# Reading a Nanobody Interface on UPF0260 Protein EBT20_06900

## The target and its site

The target is UPF0260 protein EBT20_06900 from Alphaproteobacteria; the sequence used here may be one domain of it. The binder is a nanobody, a single antibody domain that meets its target mainly through three loops, CDR1, CDR2 and CDR3. Every structure and every binding outcome described here is computed; none has been measured in a laboratory.

Target sequence: MPDAFWENSDLNQLTDAEWESLCDNCGRCCLIRLEDADDGEIYTTNIVCREYDQKNGRCGCYETREEKVPGCIKLTPQNILEETWIPITCAYRRLAEGRGLAFWHPLVGGEEQKIAQEDMSIIGKVVSERDVKVEDYEDHVIYWADMEPA

Starting binder sequence: DVQLVESGGGLVQPGGSLRLSCAASGRTSSSAFHGWFRQAPGKEREFVVAIYTDGTTYDAVSLEGRFTISRDNAKNTVYLQINSLRPEDTAVYYCASSFYVVVGNRDRAENWAYWGQGTLVTVSS

Modelled complex:
Amino acid sequence: MPDAFWENSDLNQLTDAEWESLCDNCGRCCLIRLEDADDGEIYTTNIVCREYDQKNGRCGCYETREEKVPGCIKLTPQNILEETWIPITCAYRRLAEGRGLAFWHPLVGGEEQKIAQEDMSIIGKVVSERDVKVEDYEDHVIYWADMEPA
Amino acid sequence: DVQLVESGGGLVQPGGSLRLSCAASGRTSSSAFHGWFRQAPGKEREFVVAIYTDGTTYDAVSLEGRFTISRDNAKNTVYLQINSLRPEDTAVYYCASSFYVVVGNRDRAENWAYWGQGTLVTVSS
């Protein structure tokens, strides 16, 4: 049987459809991250981008996200390793680092709900940027978003 | 809470220099990020320069290095040195501060927590 298309280490040869299908829609890359002035460390919050559609579990402005959301970047095979803020659980980062797709990934397990069953999605765990004042962001720091299942 | 007060604005001739001051008070920490923004008439507030607690600075690329930020922690004061002033530098200049910045968005005004009231710089044409 032929190998799955994502098992090729050259991500630049993937079609656009193949590349887009690698996203597991976990939403973790849409979380607001803070750089602390005192120690220079990066902290992830449970605050999600104002344009994130919590009802449907995806970006609400996907096609225009870079224009509408300052600082948002479209991940590509060419820039994935340059973006150090990307969660270690992200399918794109895992593949770029040679770690393969995770067991909770829909393409590996064949079921889209497996990501929720393994508690990898942000749905139900976040508050919108629209509902939090910037001076309160530090009260929203979390630690679960950068962890993999045991 | 942090309170910020800018001073040093005024009328200057093209090619001149000006030094703005930002005095911090209240629960001010030397561990804060400080920055300068400006807003020209009819335009949105724009990032100029920031300084981190370790002294590292970040400039808006379009400003060609004419703007230098510095800090005097003993006085809780941040400075903006503006050289080779041009008429397009006419704006209200704002000091900003925050104990953290949103990653990837340090140049966005909405991500800075504390603001001064601004000081006007006018460059004659």
């Amino acid at each position: 049987m032929p190998d799955a298309f994502w098992e090729n280490s050259d991500l630049n040869q993937l079609t656009d459809a193949e590349w887009e299908s690698l996203c597991d829609n976990c939403g973790r890359c849409c979380l607001i991250r803070l750089e602390d002035a005192d120690d220079g460390e990066i902290y992830t919050t449970n605050i999600v981008c104002r344009e994130y559609d919590q009802k449907n579990g995806r970006c609400g402005c996907y096609e225009t996200r870079e224009e509408k959301v300052p600082g948002c970047i479209k991940l590509t095979p060419q820039n994935i390793l340059e973006e150090t803020w990307i969660p270690i659980t992200c399918a794109y980062r895992r593949l770029a680092e040679g770690r393969g797709l995770a067991f909770w990934h829909p393409l590996v397990g064949g079921e889209e709900q497996k990501i929720a069953q393994e508690d990898m999605s942000i749905i139900g765990k976040v508050v919108s940027e629209r509902d939090v004042k910037v001076e309160d962001y530090e009260d929203h720091v979390i630690y679960w978003a950068d962890m993999e299942p045991a | 809470d942090v309170q910020l007060v800018e001073s040093g604005g005024g009328l200057v001739q093209p090619g001149g220099s000006l030094r703005l001051s930002c005095a911090a008070s209240g629960r001010t920490s030397s561990s804060a990020f400080h920055g300068w923004f400006r807003q020209a008439p009819g335009k949105e507030r724009e990032f100029v320069v920031a300084i981190y607690t370790d002294g590292t600075t970040y400039d808006a690329v379009s400003l060609e290095g004419r703007f230098t930020i510095s800090r005097d922690n003993a006085k809780n004061t941040v400075y903006l040195q503006i050289n080779s002033l041009r008429p397009e530098d006419t704006a209200v200049y704002y000091c900003a501060s925050s104990f953290y910045v949103v990653v990837g968005n340090r140049d966005r005004a909405e991500n800075w927590a504390y603001w001064g009231q601004g000081t006007l710089v006018t460059v004659s044409s």

Residues are numbered sequentially along each chain, so the binder numbers do not follow an antibody scheme.

The site on the target combines a strand, nearby loops and a helix. The strand supplies R33, L34, E35 and D36, with I42 on a neighboring strand. The loops supply I32, A37, D38 and P70, and the helix supplies E135, Y137 and E138. The surface therefore mixes greasy patches with many acidic side chains.

In the starting model, CDR3 does most of the work. Binder residues F99, V101 and V103 pair backbone to backbone with target residues A37, E35 and R33. Binder Y100 lies against L34, D36 and E138, while N105 hydrogen-bonds to the backbone of P70. From CDR1, F33 covers E35, D36 and A37, and from CDR2, T53 hydrogen-bonds to the backbone of A37.

Each variant below is compared with the running best, the best design found up to that point. An edit is carried forward only when its variant replaces the running best.

## The CDR3 tip and the A37 edge

What happens when two CDR3 residues change together, Y100F and N105R?

Result: this variant scores above the starting design and becomes the running best, so F100 and R105 are carried forward. F100 keeps the packing of Y100 against target L34, D36 and E138. R105 keeps the hydrogen bond to the backbone of P70, and adds packing against P70 and a salt bridge with E129. A likely reason for the gain is that a positive side chain suits acidic E129, but the edits came together and neither can be given the credit alone.

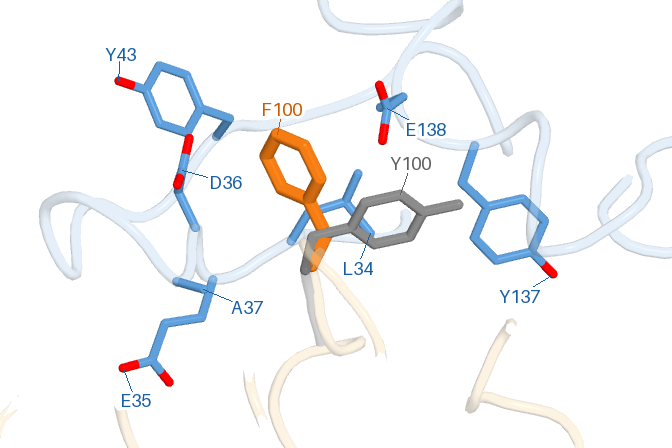
Close-up of Y100F beside target residues L34, D36, Y137 and E138, with the old side chain gray, the new one orange and the target's residues blue. The close-ups each come from a single predicted structure, whose polar contacts are dashed; a bond that most other predictions lack is treated as absent in the text.

Can the edge near A37 be adjusted with A32K in CDR1 and Y52F in CDR2?

Result: the variant ranks level with the running best, which stays in place. Before and after the edit, residue 32 only grazes target A37. Y52 has a slight touch on E35, and F52 has no lasting contact at all. Nearby, binder S31 settles against A37 and D38, and its backbone hydrogen-bonds to D38. Neither original side chain was holding much, which may be why replacing them changes so little.

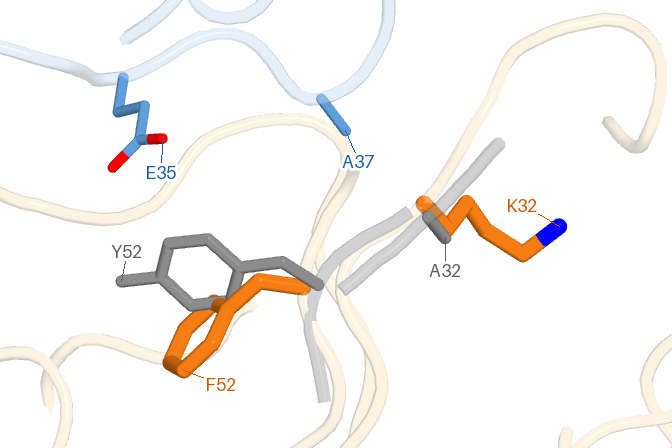
Close-up of A32K and Y52F beside target residues E35 and A37.

What if S31T in CDR1 is paired with F100Y, which restores the original tyrosine in CDR3?

Result: no clear change, and the running best is kept. T31 packs against target D38, where S31 made only light contact with A37 and D38. Y100 covers the same L34, D36 and E138 surface as F100. The ring appears to matter more here than the hydroxyl that separates these two residues, although S31T could be masking a small effect.

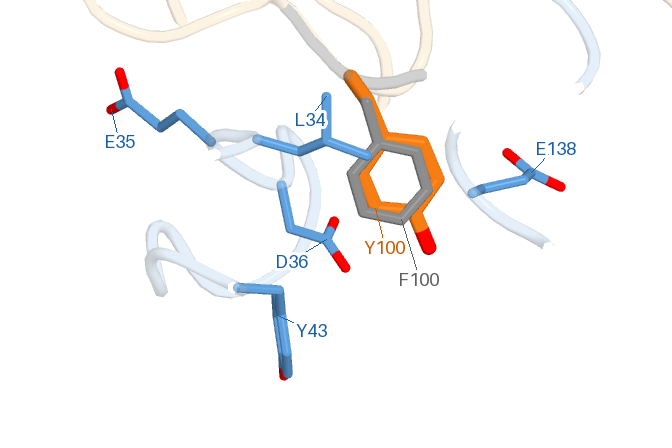
Close-up of F100Y beside target residues L34, D36, Y43 and E138.

Does the CDR3 tip accept bulkier or reshaped greasy residues, with F99I and R105W together?

Result: the variant ranks far worse, and the running best does not change. I99 keeps the backbone pairing with target A37. W105 still hydrogen-bonds to the backbone of P70 and spreads over I32, V69, G71 and C72, but the salt bridge with E129 is gone. Binder R108 also comes near target R50, which carries the same charge. Losing the charge pairing at E129 plausibly contributes to the drop, though F99I is present too and its share is unknown.

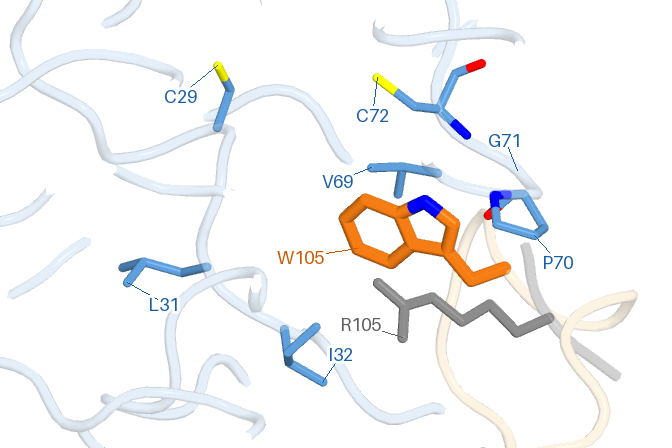
Close-up of R105W beside target residues I32, V69, P70, G71 and C72.

What do two large side chains do, A32W in CDR1 and G104R in CDR3?

Result: the score is about the same, so neither edit is kept. W32 still only skims A37. R104 is much busier than the glycine it replaces: it hydrogen-bonds to the backbone of target G71, packs against G71, I73 and W85, and forms a salt bridge with E83. In exchange, binder V102 stops packing against I32, and R105 stops packing against P70. The new contacts may simply be paid for by those losses.

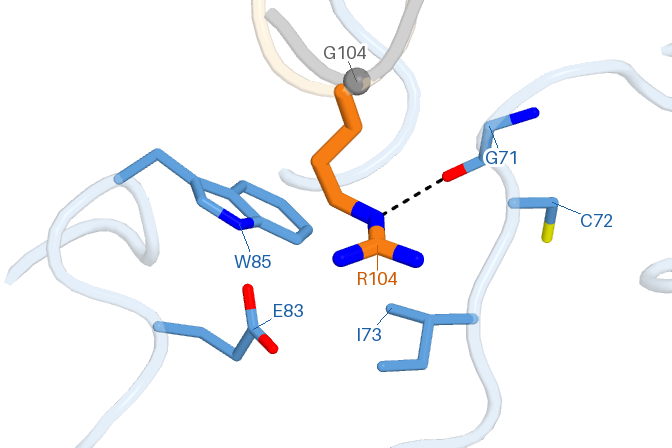
Close-up of G104R beside target residues G71, I73, E83 and W85.

## The strand-pairing stretch of CDR3

Is a greasy side chain needed at position 101, or will V101T do?

Result: this single edit leaves the ranking essentially where it was, and V101 stays for now. Both residues make the same backbone-to-backbone hydrogen bond with target E35. Since that bond does not depend on the side chain, a swap between two residues of similar size would be expected to matter little.

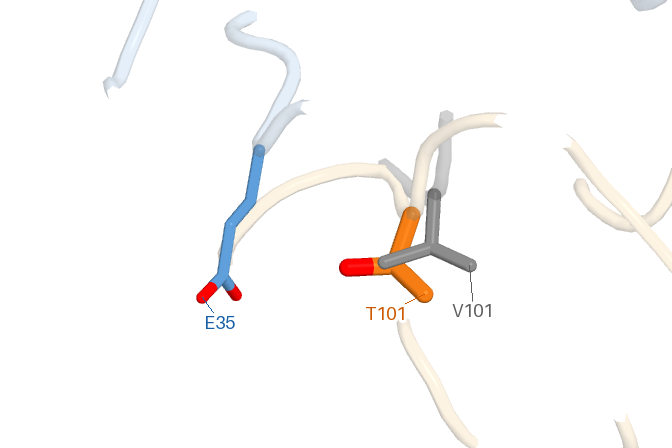
Close-up of V101T beside target residue E35.

How does CDR3 respond to F100H together with R108M?

Result: again there is no clear difference, and the running best stands. H100 keeps its packing against target L34 and E138 but gives up D36. M108 rests on P70 as R108 did, while neighboring R105 loses its own packing there. Histidine is also a flat ring, which may help it stand in for phenylalanine, but the paired edit prevents a firm reading.

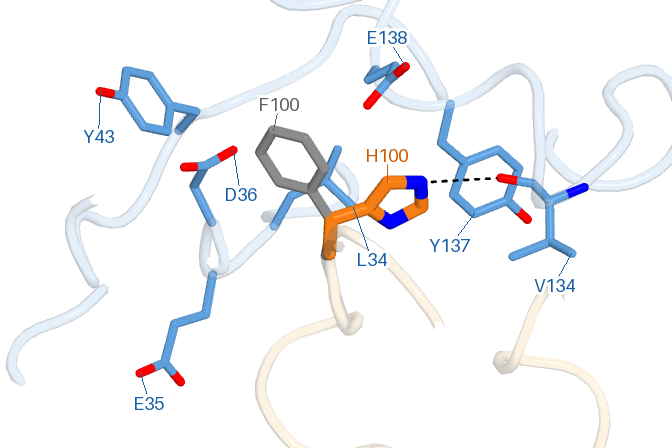
Close-up of F100H beside target residues L34, D36, Y137 and E138.

Does position 99 need its aromatic ring, or is F99L enough?

Result: F99L ranks on a par with the running best and is not carried forward. L99 makes the same backbone-to-backbone hydrogen bond with target A37 as F99 does. As at position 101, the contact belongs to the backbone, so the ring itself seems to add little.

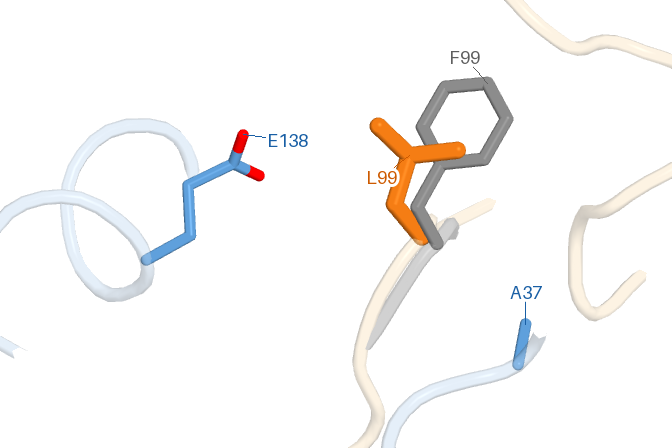
Close-up of F99L beside target residues A37 and E138.

What if V101T returns, this time alongside Y52R in CDR2?

Result: the variant ranks better and becomes the running best, so R52 and T101 are both carried forward. Y52 had only brushed target E35. R52 forms a salt bridge with E35 and packs against A37, and binder R106 now forms a salt bridge with E35 as well. T53 gives up its packing against A37, while T101 keeps the backbone pairing of V101. Because V101T alone made no clear difference, the gain points to Y52R, most simply through the attraction between arginine and acidic E35. A benefit from the combination cannot be excluded.

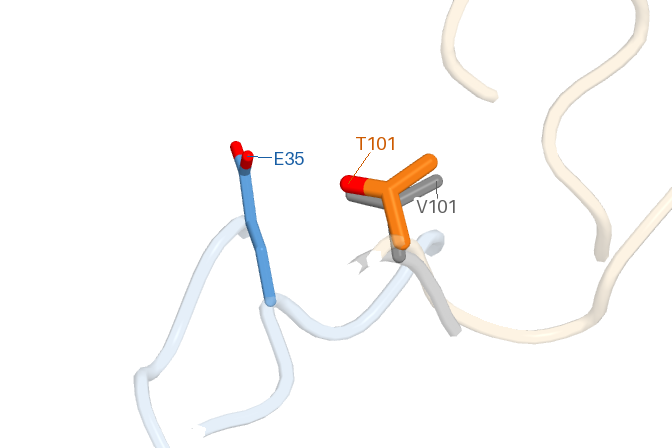
Close-up of V101T beside target residue E35.

## The greasy strand face, CDR1 and CDR2

Can the middle of CDR3 take F100M and V103R at once?

Result: the variant scores far below the running best, which remains unchanged. M100 still reaches target L34 and E138, but trades V134 and Y137 for D36 and Y43. R103 keeps the backbone pairing with R33, yet its side chain leaves L34 and I42 and lies against R33 and W85. Placing a positive side chain beside positive R33, where a small greasy one had covered L34 and I42, is a plausible cause. The pair was not separated, so F100M may share the blame.

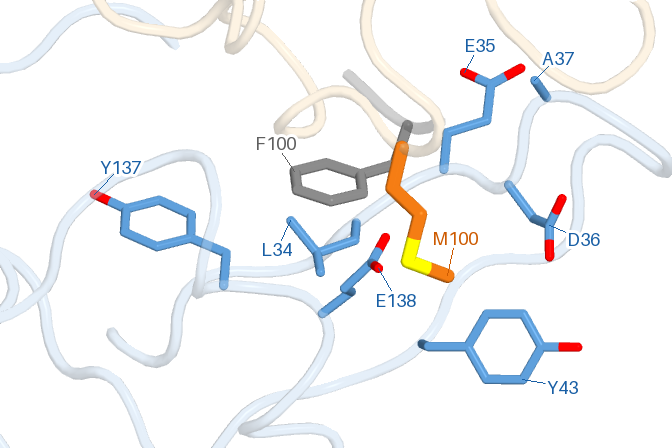
Close-up of F100M beside target residues L34, D36, Y43, Y137 and E138.

Are F33 in CDR1 and R106 in CDR3 both needed, or can F33L and R106L replace them?

Result: the pair ranks about equal to the running best and is set aside. L33 barely reaches A37, whereas F33 covers E35, D36 and A37. L106 has no lasting target contact, so the salt bridge between R106 and E35 disappears, and R52 no longer packs against A37. Meanwhile T53 gains packing against D38 and a hydrogen bond to its backbone. That gain may offset part of the loss, but the contacts alone would suggest a worse result than the one predicted.

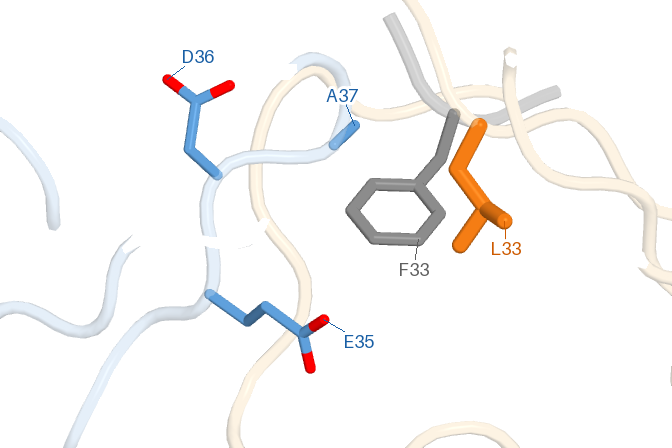
Close-up of F33L beside target residues E35, D36 and A37.

What if acidic residues enter both loops, with F33E in CDR1 and T53D in CDR2?

Result: there is no meaningful shift, and the running best holds its place. E33 packs against A37 only. D53 pairs with A37 through its backbone, replacing the side-chain hydrogen bond of T53, and it sits near D38, which has the same negative charge. F100 moves its packing from Y137 toward D36 and Y43. Added negative charge would normally be unwelcome beside these acids, and the contacts do not explain why no penalty appears.

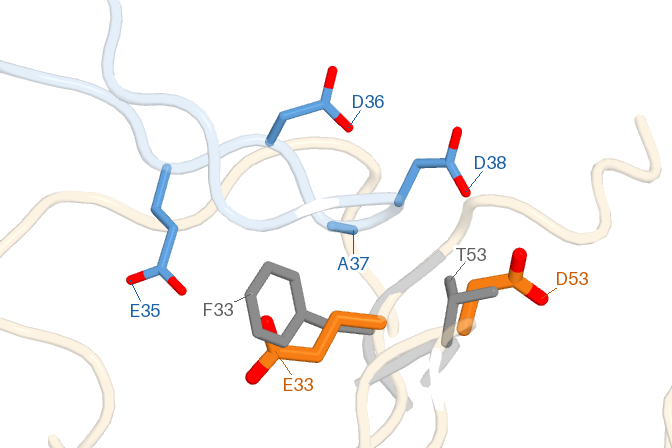
Close-up of F33E and T53D beside target residues E35, D36, A37 and D38.

Does a longer, greasy side chain at position 32 of CDR1 find more to hold, with A32M alone?

Result: A32M scores much the same as the running best, so A32 stays. M32 touches A37 as lightly as A32 does, although T53 recovers some packing against A37. Extra length seems to find no useful partner here.

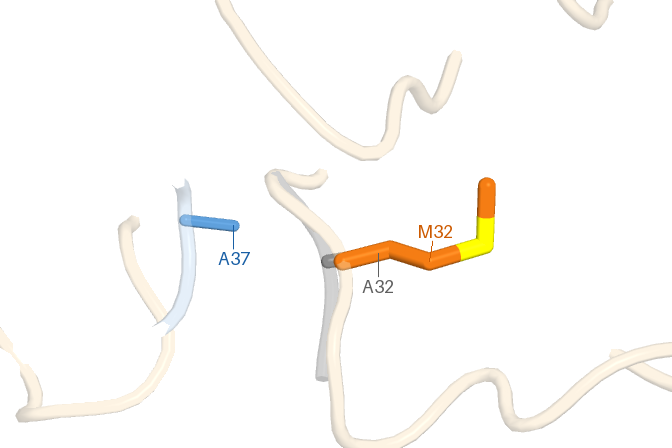
Close-up of A32M beside target residue A37.

## The P70–G71 loop and the far end of CDR3

How much depends on the CDR3 tip if it becomes smaller and uncharged, with G104S and R105V?

Result: this variant is expected to hurt binding badly, and the running best is retained. S104 packs against target G71. V105 merely grazes P70 and G71, losing the hydrogen bond to the backbone of P70, the packing there and the salt bridge with E129. R108 picks up a salt bridge with E129 but also comes close to like-charged R50. Valine has no charge to offer E129, a likely part of the problem, but this variant does not show how much G104S adds.

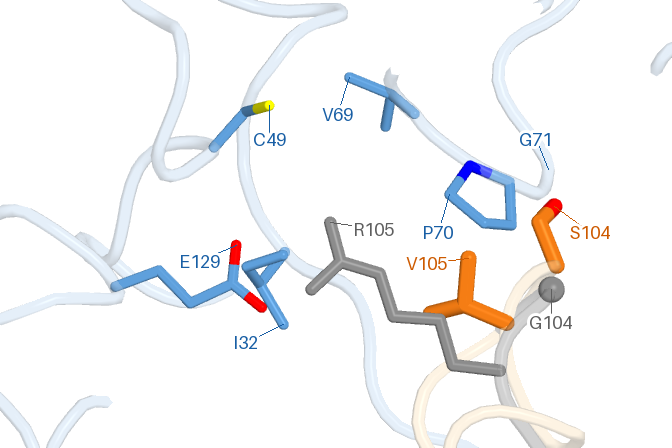
Close-up of G104S and R105V beside target residues V69, P70, G71 and E129.

What does G104S do by itself?

Result: it ranks worse than the running best, so the glycine stays. S104 gains packing against target G71, yet neighboring R105 loses its packing against P70. Even a small added side chain may disturb the fit of the tip. The serine can therefore account for some of the harm seen when it was joined by R105V, while the larger drop in that pair suggests that losing R105 matters too.

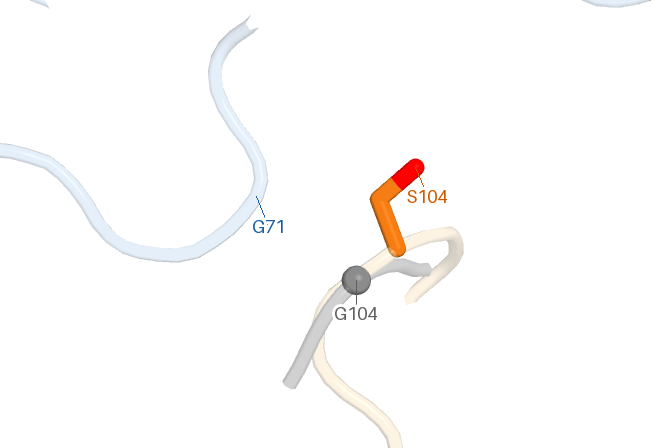
Close-up of G104S beside target residue G71.

Can the far end of CDR3 use a bigger greasy residue, with A113L?

Result: A113L is expected to help and becomes the running best, so L113 is carried forward. A113 packs against target E135; L113 does so too and also reaches V134. T53 regains packing against A37, while V102 gives up I32. As the only edit, A113L earns the credit, and the extra greasy surface meeting V134 is the simplest explanation.

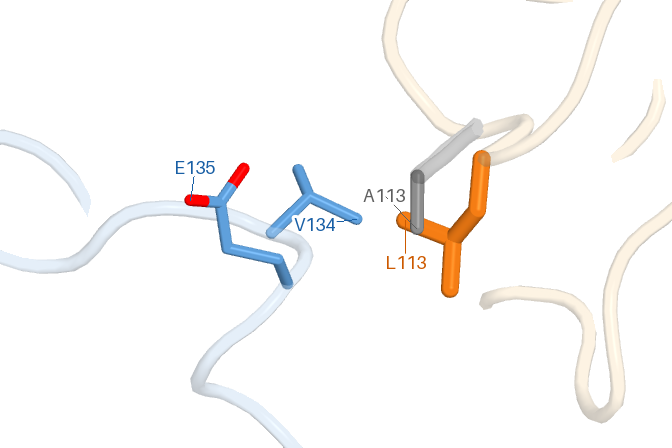
Close-up of A113L beside target residues V134 and E135.

Would histidine serve at the tip, with R105H joined to G104S?

Result: the variant ranks below the running best, and both edits are dropped. In the running best, G104 pairs backbone to backbone with target G71, but S104 only skims P70 and G71. H105 lightly touches V69 and P70, without the hydrogen bond to P70 or the salt bridge with E129. R108 also leaves P70 and moves near R50. Histidine is a shorter and weaker source of positive charge than arginine, which may contribute, but G104S already ranked worse alone.

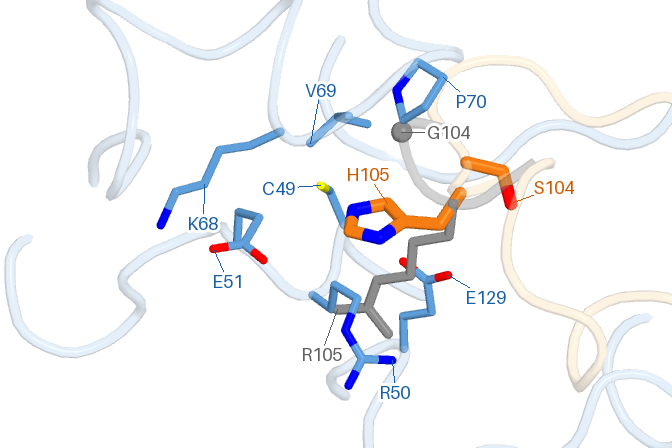
Close-up of R105H and G104S beside target residues V69, P70 and E129, with the old binder laid onto the new pose.

Does D107Y matter, at a CDR3 position facing away from any target contact?

Result: D107Y ranks worse, and D107 is kept. Neither D107 nor Y107 has a lasting contact with the target, so the contacts do not explain the drop. An effect on the shape of the loop is possible, but nothing here shows it.

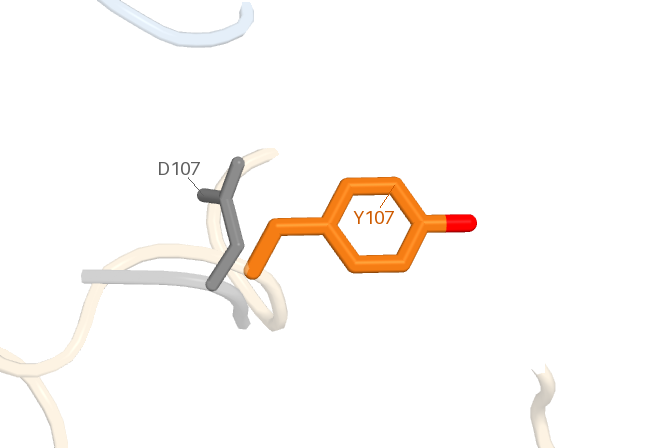
Close-up of D107Y, with no target residue close enough to be drawn.

## The best design

The overall best is the variant that introduced A113L. It carries Y52R, Y100F, V101T, N105R and A113L, and it ranks far better than the starting design. Its interface is modelled with moderate confidence, and whether it truly binds is unknown.

Final binder sequence: DVQLVESGGGLVQPGGSLRLSCAASGRTSSSAFHGWFRQAPGKEREFVVAIRTDGTTYDAVSLEGRFTISRDNAKNTVYLQINSLRPEDTAVYYCASSFFTVVGRRDRAENWLYWGQGTLVTVSS

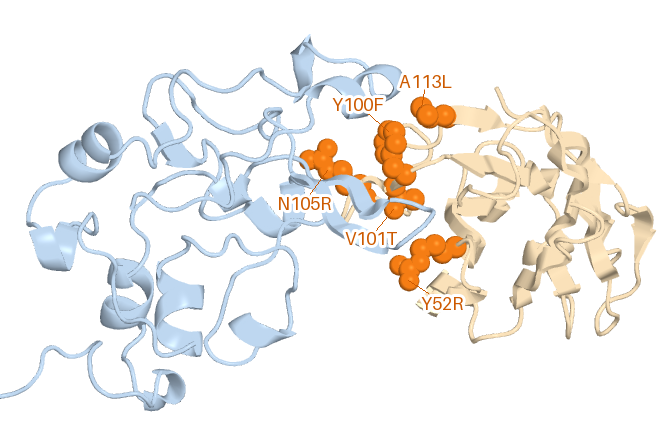
The whole final complex, with the target pale blue, the binder pale orange and the side chains that differ from the start shown as orange spheres.

## What this target wants from a binder

The predictions favor a CDR3 that pairs its backbone with the target strand from R33 to A37. Binder positions 99, 101 and 103 do this. Position 99 tolerates leucine, and position 101 accepts valine or threonine. Position 103 is best kept small and greasy, because its side chain covers L34 and I42; arginine appeared there only in a far worse variant, alongside F100M.

At position 100, a ring over L34 and the helix is the safe choice. Phenylalanine, tyrosine and histidine all appear workable, while methionine remains in doubt because it was tried only with V103R.

Positive charge is favored where it can meet the target's acids. R105 faces E129 and also holds P70. Tryptophan, valine and histidine at that position all came in variants that ranked worse, though always with a second edit. R52 facing E35 is the other favored placement. R106 also meets E35, but it seems less critical, since its loss together with F33L made no clear difference.

Position 104 favors glycine beside G71: serine alone ranks worse, and arginine, tested with A32W, brings no gain. Position 113 favors a larger greasy residue that reaches V134. Position 107 is best left as aspartate, for reasons the contacts do not reveal.

The CDR1 edge looks forgiving. Lysine, tryptophan and methionine at position 32 bring no clear benefit, and changes at position 33 were tolerated in the pairs tested. For this target, the predictions favor protecting the CDR3 tip and its backbone pairing first, then placing arginines opposite the acids, and avoiding edits that strip charge from position 105 or add a side chain at position 104.